# Reading a minibinder's interface with a DUF924 protein

The starting design is a 72-residue minibinder whose three helices lie against a mostly helical surface of its target, a DUF924 domain-containing protein from Gammaproteobacteria.

Starting design: MKKIKEYKGLDKLSKEEILKVLDDVLDQYLGDIFDKDVAKAGKRLMKKSLDEDMIPFIINFLKFIIEEEKKK

Target: MPLPDPHTLLDFWFGDSRTQAAAIPERMSFWFQPSSSDDAAVAERFADALALASGGHLTRWLANSDSRLALILTLDQAPRVIHRRRAEAFAHDGQALATALAGIKAGVDEQLGLAERAFFYMPLQHAEDPLVQRLSVARYQALVEAFPDHADIARSFLGHAREHAEIIERFGRYPHRNEVLERESTNEERAFLESGPRYGQ

The two are predicted to dock like this:
Amino acid sequence: MPLPDPHTLLDFWFGDSRTQAAAIPERMSFWFQPSSSDDAAVAERFADALALASGGHLTRWLANSDSRLALILTLDQAPRVIHRRRAEAFAHDGQALATALAGIKAGVDEQLGLAERAFFYMPLQHAEDPLVQRLSVARYQALVEAFPDHADIARSFLGHAREHAEIIERFGRYPHRNEVLERESTNEERAFLESGPRYGQ
Amino acid sequence: MKKIKEYKGLDKLSKEEILKVLDDVLDQYLGDIFDKDVAKAGKRLMKKSLDEDMIPFIINFLKFIIEEEKKK
């Protein structure tokens, strides 16, 4: 299998928003309200990278900010699209979290643009732990402060992070994952699931 | 307990030894900048994926951390 190119994956995922924060509003639907054709394109572009990353074969991508972000997308975002409504969507979250936290410790995220940082922190937001969720919210708050000319865009990401944190604070886990993870929902979780967000899962 | 930058020869260690090094390195590396309880939670969550089936990744992940610590 030929090695995928991390920059090709970044250009695909972000389009113009990679370098132009003003392009982020146009890209939001691709990320958060994808069509079936959007999902098919993500699956096609990330399939080889996900297979390699799942086997631990993309460790060279840890070396710099761009390639590390591509690895995070491959481990965190691609499985959620490729394995939608299946437990495999979450199978690599620990590796994604390790990649993100080590990168934050090393300051790697500070070299990235607004949208790039927002996705760099997604593994923290996906963690079913209230302490990691506090770190997630703190990183998205710092995003607002880092990009004052685009603070409204950054606040949209922060709002999303706060919504996730509230669910974890309330339940300790994401109830929308219970069915695919074969976890029995509590009565409170079942009531929440009747009206609450599922985040495409 | 070794300092992170003192770890060497990871390629020669057994799987069990690599996992012990991972545990120690994560305690130090995450505990350096994150609240102790956050670091412990992060480590627990990471280890759900970073197990004996992922040794080649773990070795290179640790090498990255060790090299970053040497730059201080």
């Amino acid at each position: 299998m030929p090695l995928p190119d991390p920059h090709t994956l970044l250009d695909f995922w972000f389009g113009d928003s990679r370098t132009q924060a003003a392009a982020i509003p146009e890209r939001m639907s691709f990320w958060f309200q994808p069509s079936s054709s959007d999902d098919a394109a993500v699956a096609e572009r990330f399939a080889d990278a996900l297979a390699l990353a799942s086997g631990g074969h993309l460790t060279r991508w840890l070396a710099n900010s761009d390639s590390r972000l591509a690895l995070i997308l491959t481990l965190d975002q691609a499985p959620r699209v490729i394995h939608r409504r299946r437990a495999e969507a979450f199978a690599h979250d620990g590796q994604a979290l390790a990649t993100a936290l080590a990168g934050i410790k090393a300051g790697v995220d500070e070299q990235l643009g607004l949208a790039e940082r927002a996705f760099f922190y997604m593994p923290l937001q996906h963690a079913e732990d209230p302490l990691v969720q506090r770190l997630s919210v703190a990183r998205y708050q710092a995003l607002v402060e880092a990009f004052p000319d685009h603070a409204d865009i950054a606040r949209s990401f922060l709002g999303h992070a706060r919504e996730h944190a509230e669910i974890i604070e309330r339940f300790g886990r994401y109830p929308h994952r219970n069915e695919v993870l074969e976890r029995e929902s509590t009565n409170e979780e079942r009531a929440f699931l009747e009206s609450g967000p599922r985040y495409g899962q | 307990m070794k300092k992170i930058k003192e770890y060497k020869g990871l390629d020669k260690l057994s799987k069990e030894e690599i996992l012990k090094v991972l545990d120690d390195v994560l305690d130090q590396y995450l505990g350096d900048i994150f609240d102790k309880d956050v670091a412990k939670a992060g480590k627990r969550l990471m280890k759900k994926s970073l197990d004996e089936d992922m040794i080649p990744f773990i070795i290179n992940f640790l090498k990255f951390i060790i090299e970053e610590e040497k730059k201080k």

Nonpolar binder side chains cover target residues such as Leu97, Leu101 and Leu135, while salt bridges reach the target's Lys105 and Asp129. All structures and binding effects here are computed rather than measured.

## Round 1: L45Y

Binder Leu45, in helix 2, rests against target Leu97 and Val132. If we introduce L45Y, should we expect improvement?

Prediction: No, expect a decline. Tyrosine keeps target Leu97, reaches Ala127 through Asp129 and hydrogen-bonds to the Glu128 backbone, but leaves Val132. Contacts elsewhere rearrange, suggesting that the larger ring is awkward to accommodate.

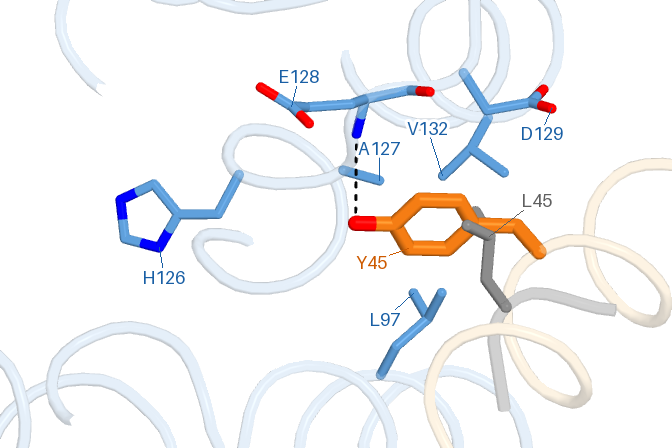
L45Y near target Leu97, Glu128 and Val132, with the old side chain gray, the new one orange and target residues blue. Dashes in these pictures mark polar contacts in a single prediction; the description keeps to bonds found in a majority of the models.

## Round 2: V38I

Binder Val38, in helix 2, touches target Leu131 and Leu135. Does binding go down after V38I?

Prediction: Yes, it goes down. Isoleucine touches the same leucines, so its extra carbon finds no new partner. Binder Ser49 loses a hydrogen bond to the target Gln95 backbone, which may contribute.

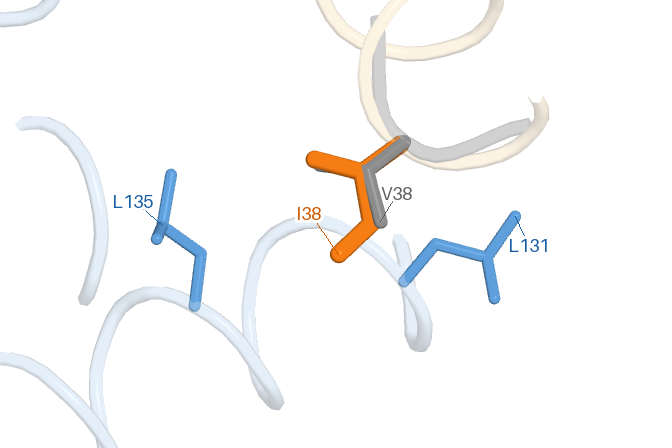
V38I beside target Leu131 and Leu135.

## Round 3: G42V

Binder Gly42, in helix 2, only grazes target Leu97, Leu101 and Val132. Is G42V favourable or unfavourable for binding?

Prediction: Favourable, and this becomes the running best. Valine settles against target Leu97 and Ala98, probably filling nonpolar space that glycine leaves empty. Among other adjustments, binder Leu30 now meets target Leu101.

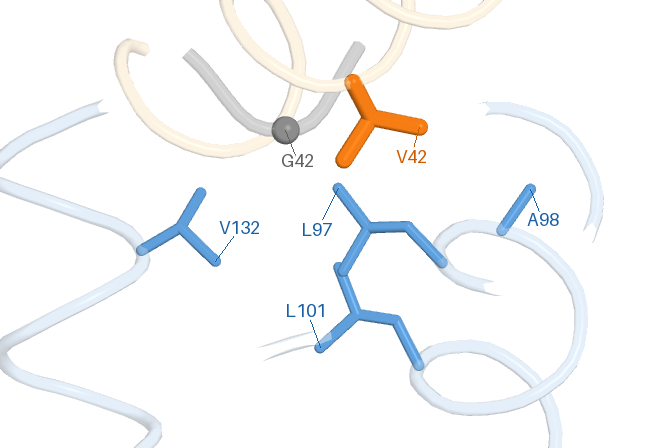
G42V among target Leu97, Ala98, Leu101 and Val132.

## Round 4: R44T

Binder Arg44, in helix 2, forms a salt bridge with target Asp129. Should we expect R44T to improve the binder?

Prediction: No, expect a large decline. The short, neutral threonine makes no lasting contact, and the bridge from binder Asp32 to target Lys105 also disappears. Losing these charge pairs is the likely cost.

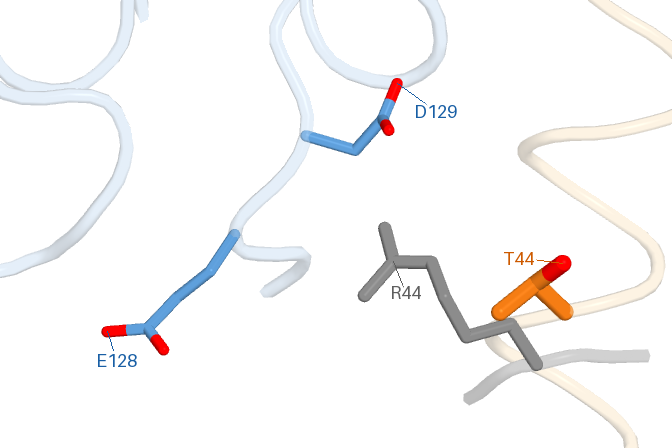
R44T with target Glu128 and Asp129.

## Round 5: L50V

Binder Leu50, in a loop, has no stable target contact in the running best. Does L50V weaken binding?

Prediction: No, it stays level. The smaller valine finds no partner either, which may explain the indifference. The running best keeps leucine.

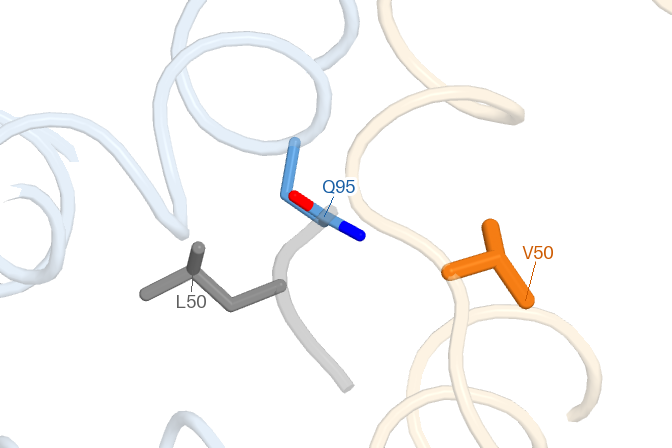
L50V near target Gln95, with the old binder overlaid on the new pose.

## Round 6: L30Y

Binder Leu30, in helix 1, leans on target Leu101. Does L30Y help or hinder binding?

Prediction: It hinders binding greatly. Tyrosine still meets that leucine, but binder Met46 and Phe64 lose target Gln95 and Ala63, respectively. The bulkier ring may disturb how the other helices sit.

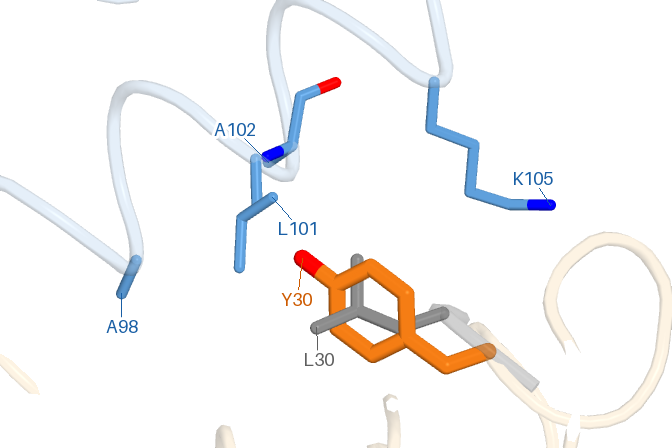
L30Y with target Ala98, Leu101, Ala102 and Lys105.

## Round 7: F64A

Binder Phe64, in helix 3, covers target Leu62 and Ala63. Would F64A make a better binder?

Prediction: No, expect a decline. Alanine retains target Leu62 but no longer reaches Ala63. A methyl group probably buries too little of this nonpolar patch.

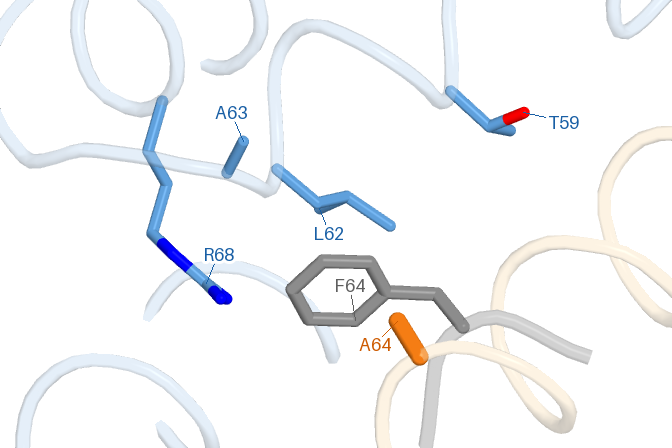
F64A with target Thr59, Leu62, Ala63 and Arg68.

## Round 8: Y29H

Binder Tyr29, in helix 1, touches target Ala102 and Lys105, and its backbone hydrogen-bonds to that lysine. Does binding fall with Y29H?

Prediction: No, it holds about level, and tyrosine stays. Histidine gives up target Ala102 but preserves the packing and hydrogen bond with Lys105, suggesting that the alanine contact is dispensable.

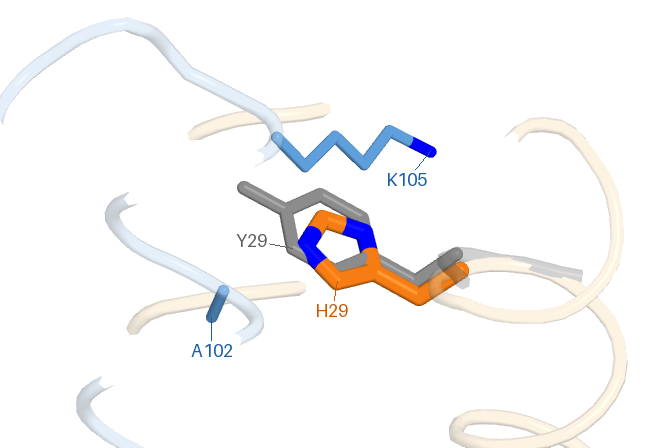
Y29H beside target Ala102 and Lys105.

## Round 9: L50M

The binder's loop residue Leu50 still lacks a steady target partner. Is L50M favourable or unfavourable?

Prediction: Strongly unfavourable. Methionine merely brushes target Ala98, while binder Tyr29 loses its hydrogen bond and binder Leu30 and Phe34 lose some packing. Since valine is tolerated, the longer, flexible chain may unsettle the fit indirectly.

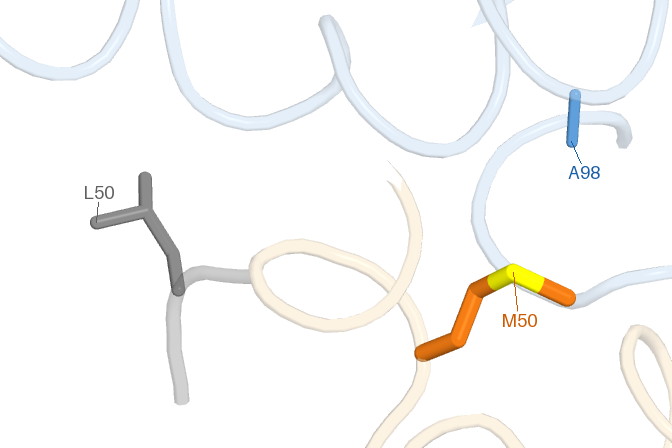
L50M near target Ala98, with the old binder overlaid on the new pose.

## Round 10: N60K

Binder Asn60, in helix 3, hydrogen-bonds to the backbone of target Gly56 and touches Thr59. If we introduce N60K, should binding improve?

Prediction: No, expect a steep decline. Lysine keeps target Thr59 but loses the hydrogen bond, and binder helix 1 sheds contacts too. The short amide probably helps position the binder.

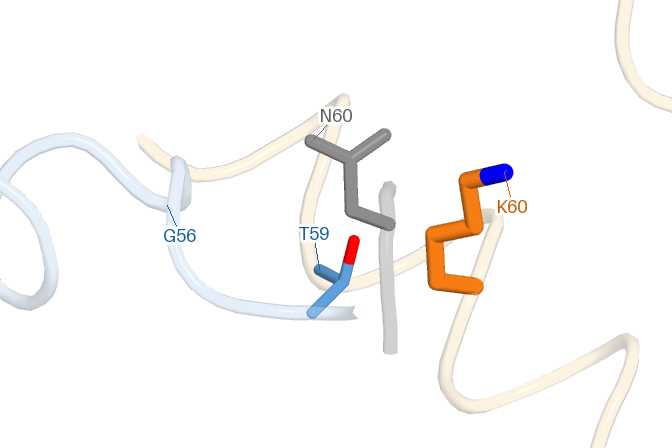
N60K beside target Gly56 and Thr59.

## Round 11: S49N

Binder Ser49, in a loop, hydrogen-bonds to the backbone of target Ala91. Does binding go down after S49N?

Prediction: No, it goes up instead, making G42V/S49N the running best. Asparagine loses that bond and makes no persistent target contact, so the contacts do not explain the gain.

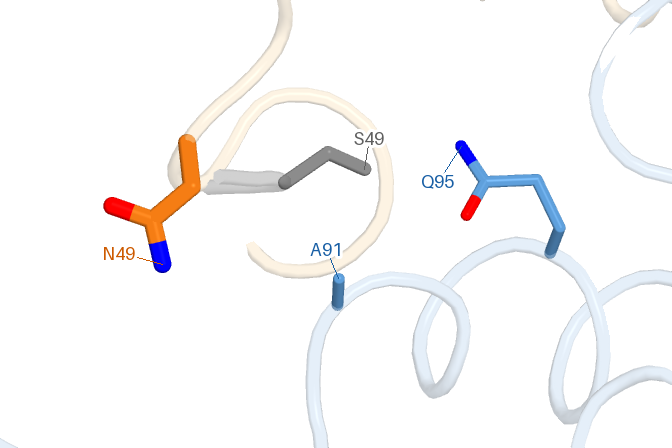
S49N near target Ala91 and Gln95.

## Round 12: N60E

Binder Asn60 still bonds to the target's Gly56 backbone and rests on Thr59. Is N60E favourable or unfavourable?

Prediction: Strongly unfavourable. Glutamate touches target Thr59, but the hydrogen bond goes, the binder shifts, and helix 1 loses its polar links to target Lys105. With both charges faring poorly, the missing amide is the likelier cause.

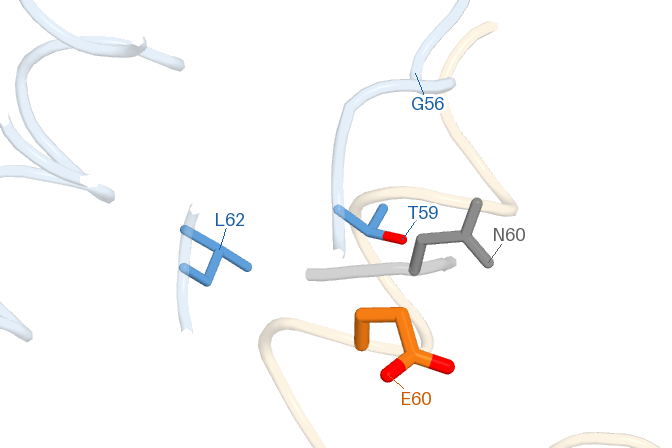
N60E with target Gly56, Thr59 and Leu62.

## Round 13: P56K

Binder Pro56, in helix 3, makes only glancing contact with target Gly55 and Gly56. Should we expect P56K to help?

Prediction: Yes, improvement is expected, and the mutation joins the running best. Lysine's own contact is just as faint, but binder Asp53 now meets target Gly55, and binder Phe61 meets target Leu62. Removing proline may let the helix seat better.

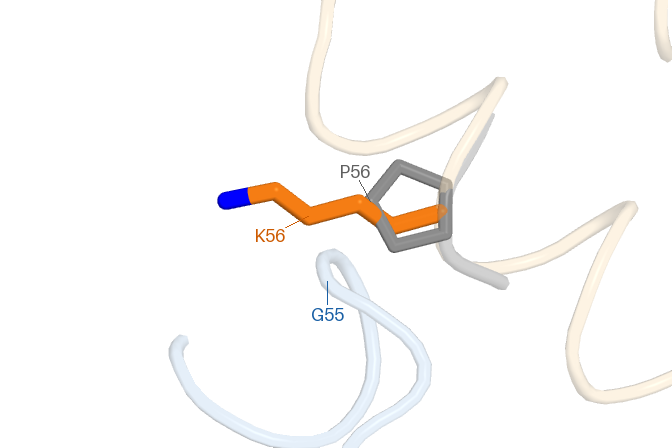
P56K beside target Gly55.

## Round 14: D37N

Binder Asp37, in helix 2, lies against target Leu131. Does D37N reduce binding?

Prediction: No, it stays level, and aspartate is retained. The similarly sized asparagine keeps the same contact, suggesting that charge matters little here.

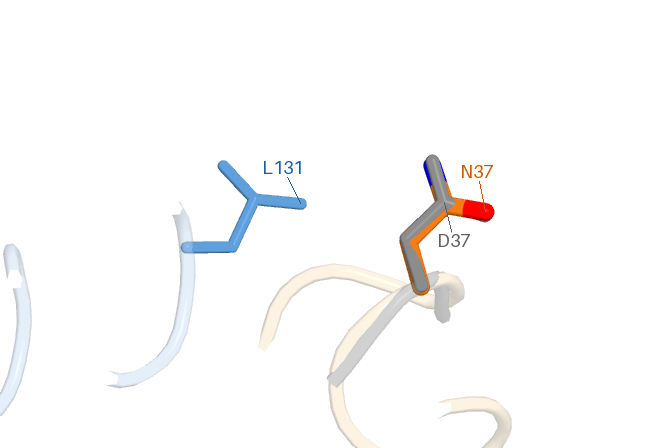
D37N beside target Leu131.

## Round 15: F34L

Binder Phe34, in the loop after helix 1, nestles among target Leu101, Ile104 and Leu135. Is F34L favourable or unfavourable?

Prediction: Unfavourable. Leucine only skims target Leu101 and Leu135 and loses Ile104. Spanning this patch apparently takes the broader ring.

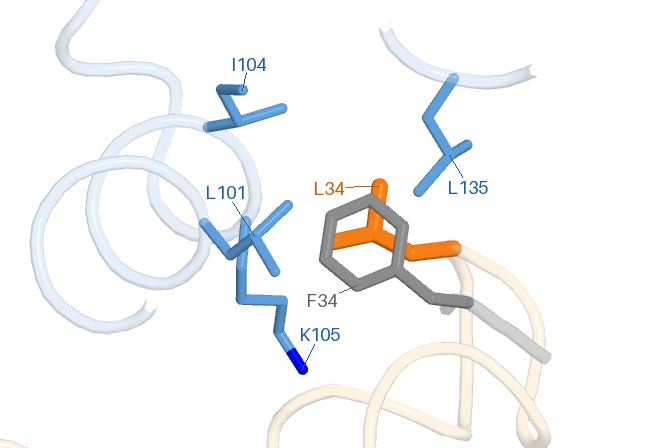
F34L among target Leu101, Ile104, Lys105 and Leu135.

## What this target wants from a binder

The overall best design is G42V/S49N/P56K, predicted to bind far better than the start, with a confidently modelled interface.

Final design: MKKIKEYKGLDKLSKEEILKVLDDVLDQYLGDIFDKDVAKAVKRLMKKNLDEDMIKFIINFLKFIIEEEKKK

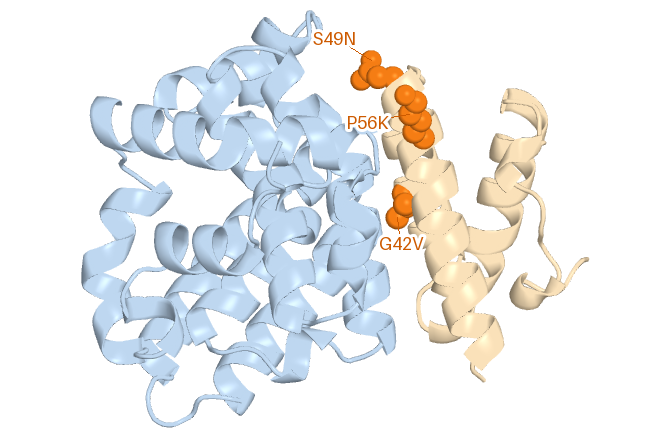
The final complex, with the target pale blue, the binder pale orange and side chains that differ from the start as orange spheres.

The predictions favour nonpolar side chains of well-matched size: binder Val42 against target Leu97 and Ala98, binder Leu30 against target Leu101, and phenylalanines at binder positions 34 and 64. They also favour specific polar anchors, with binder Arg44 paired to target Asp129 and binder Asn60 bonded to the target Gly56 backbone. Helix 1's links to target Lys105 look worth preserving, since several large declines accompany their loss. Binder Asn49 and Lys56 are preferred despite little direct contact.

On the binder, the predictions argue against tyrosine at 30 or 45, isoleucine at 38, threonine at 44, methionine at 50, lysine or glutamate at 60, and shrinking Phe34 or Phe64.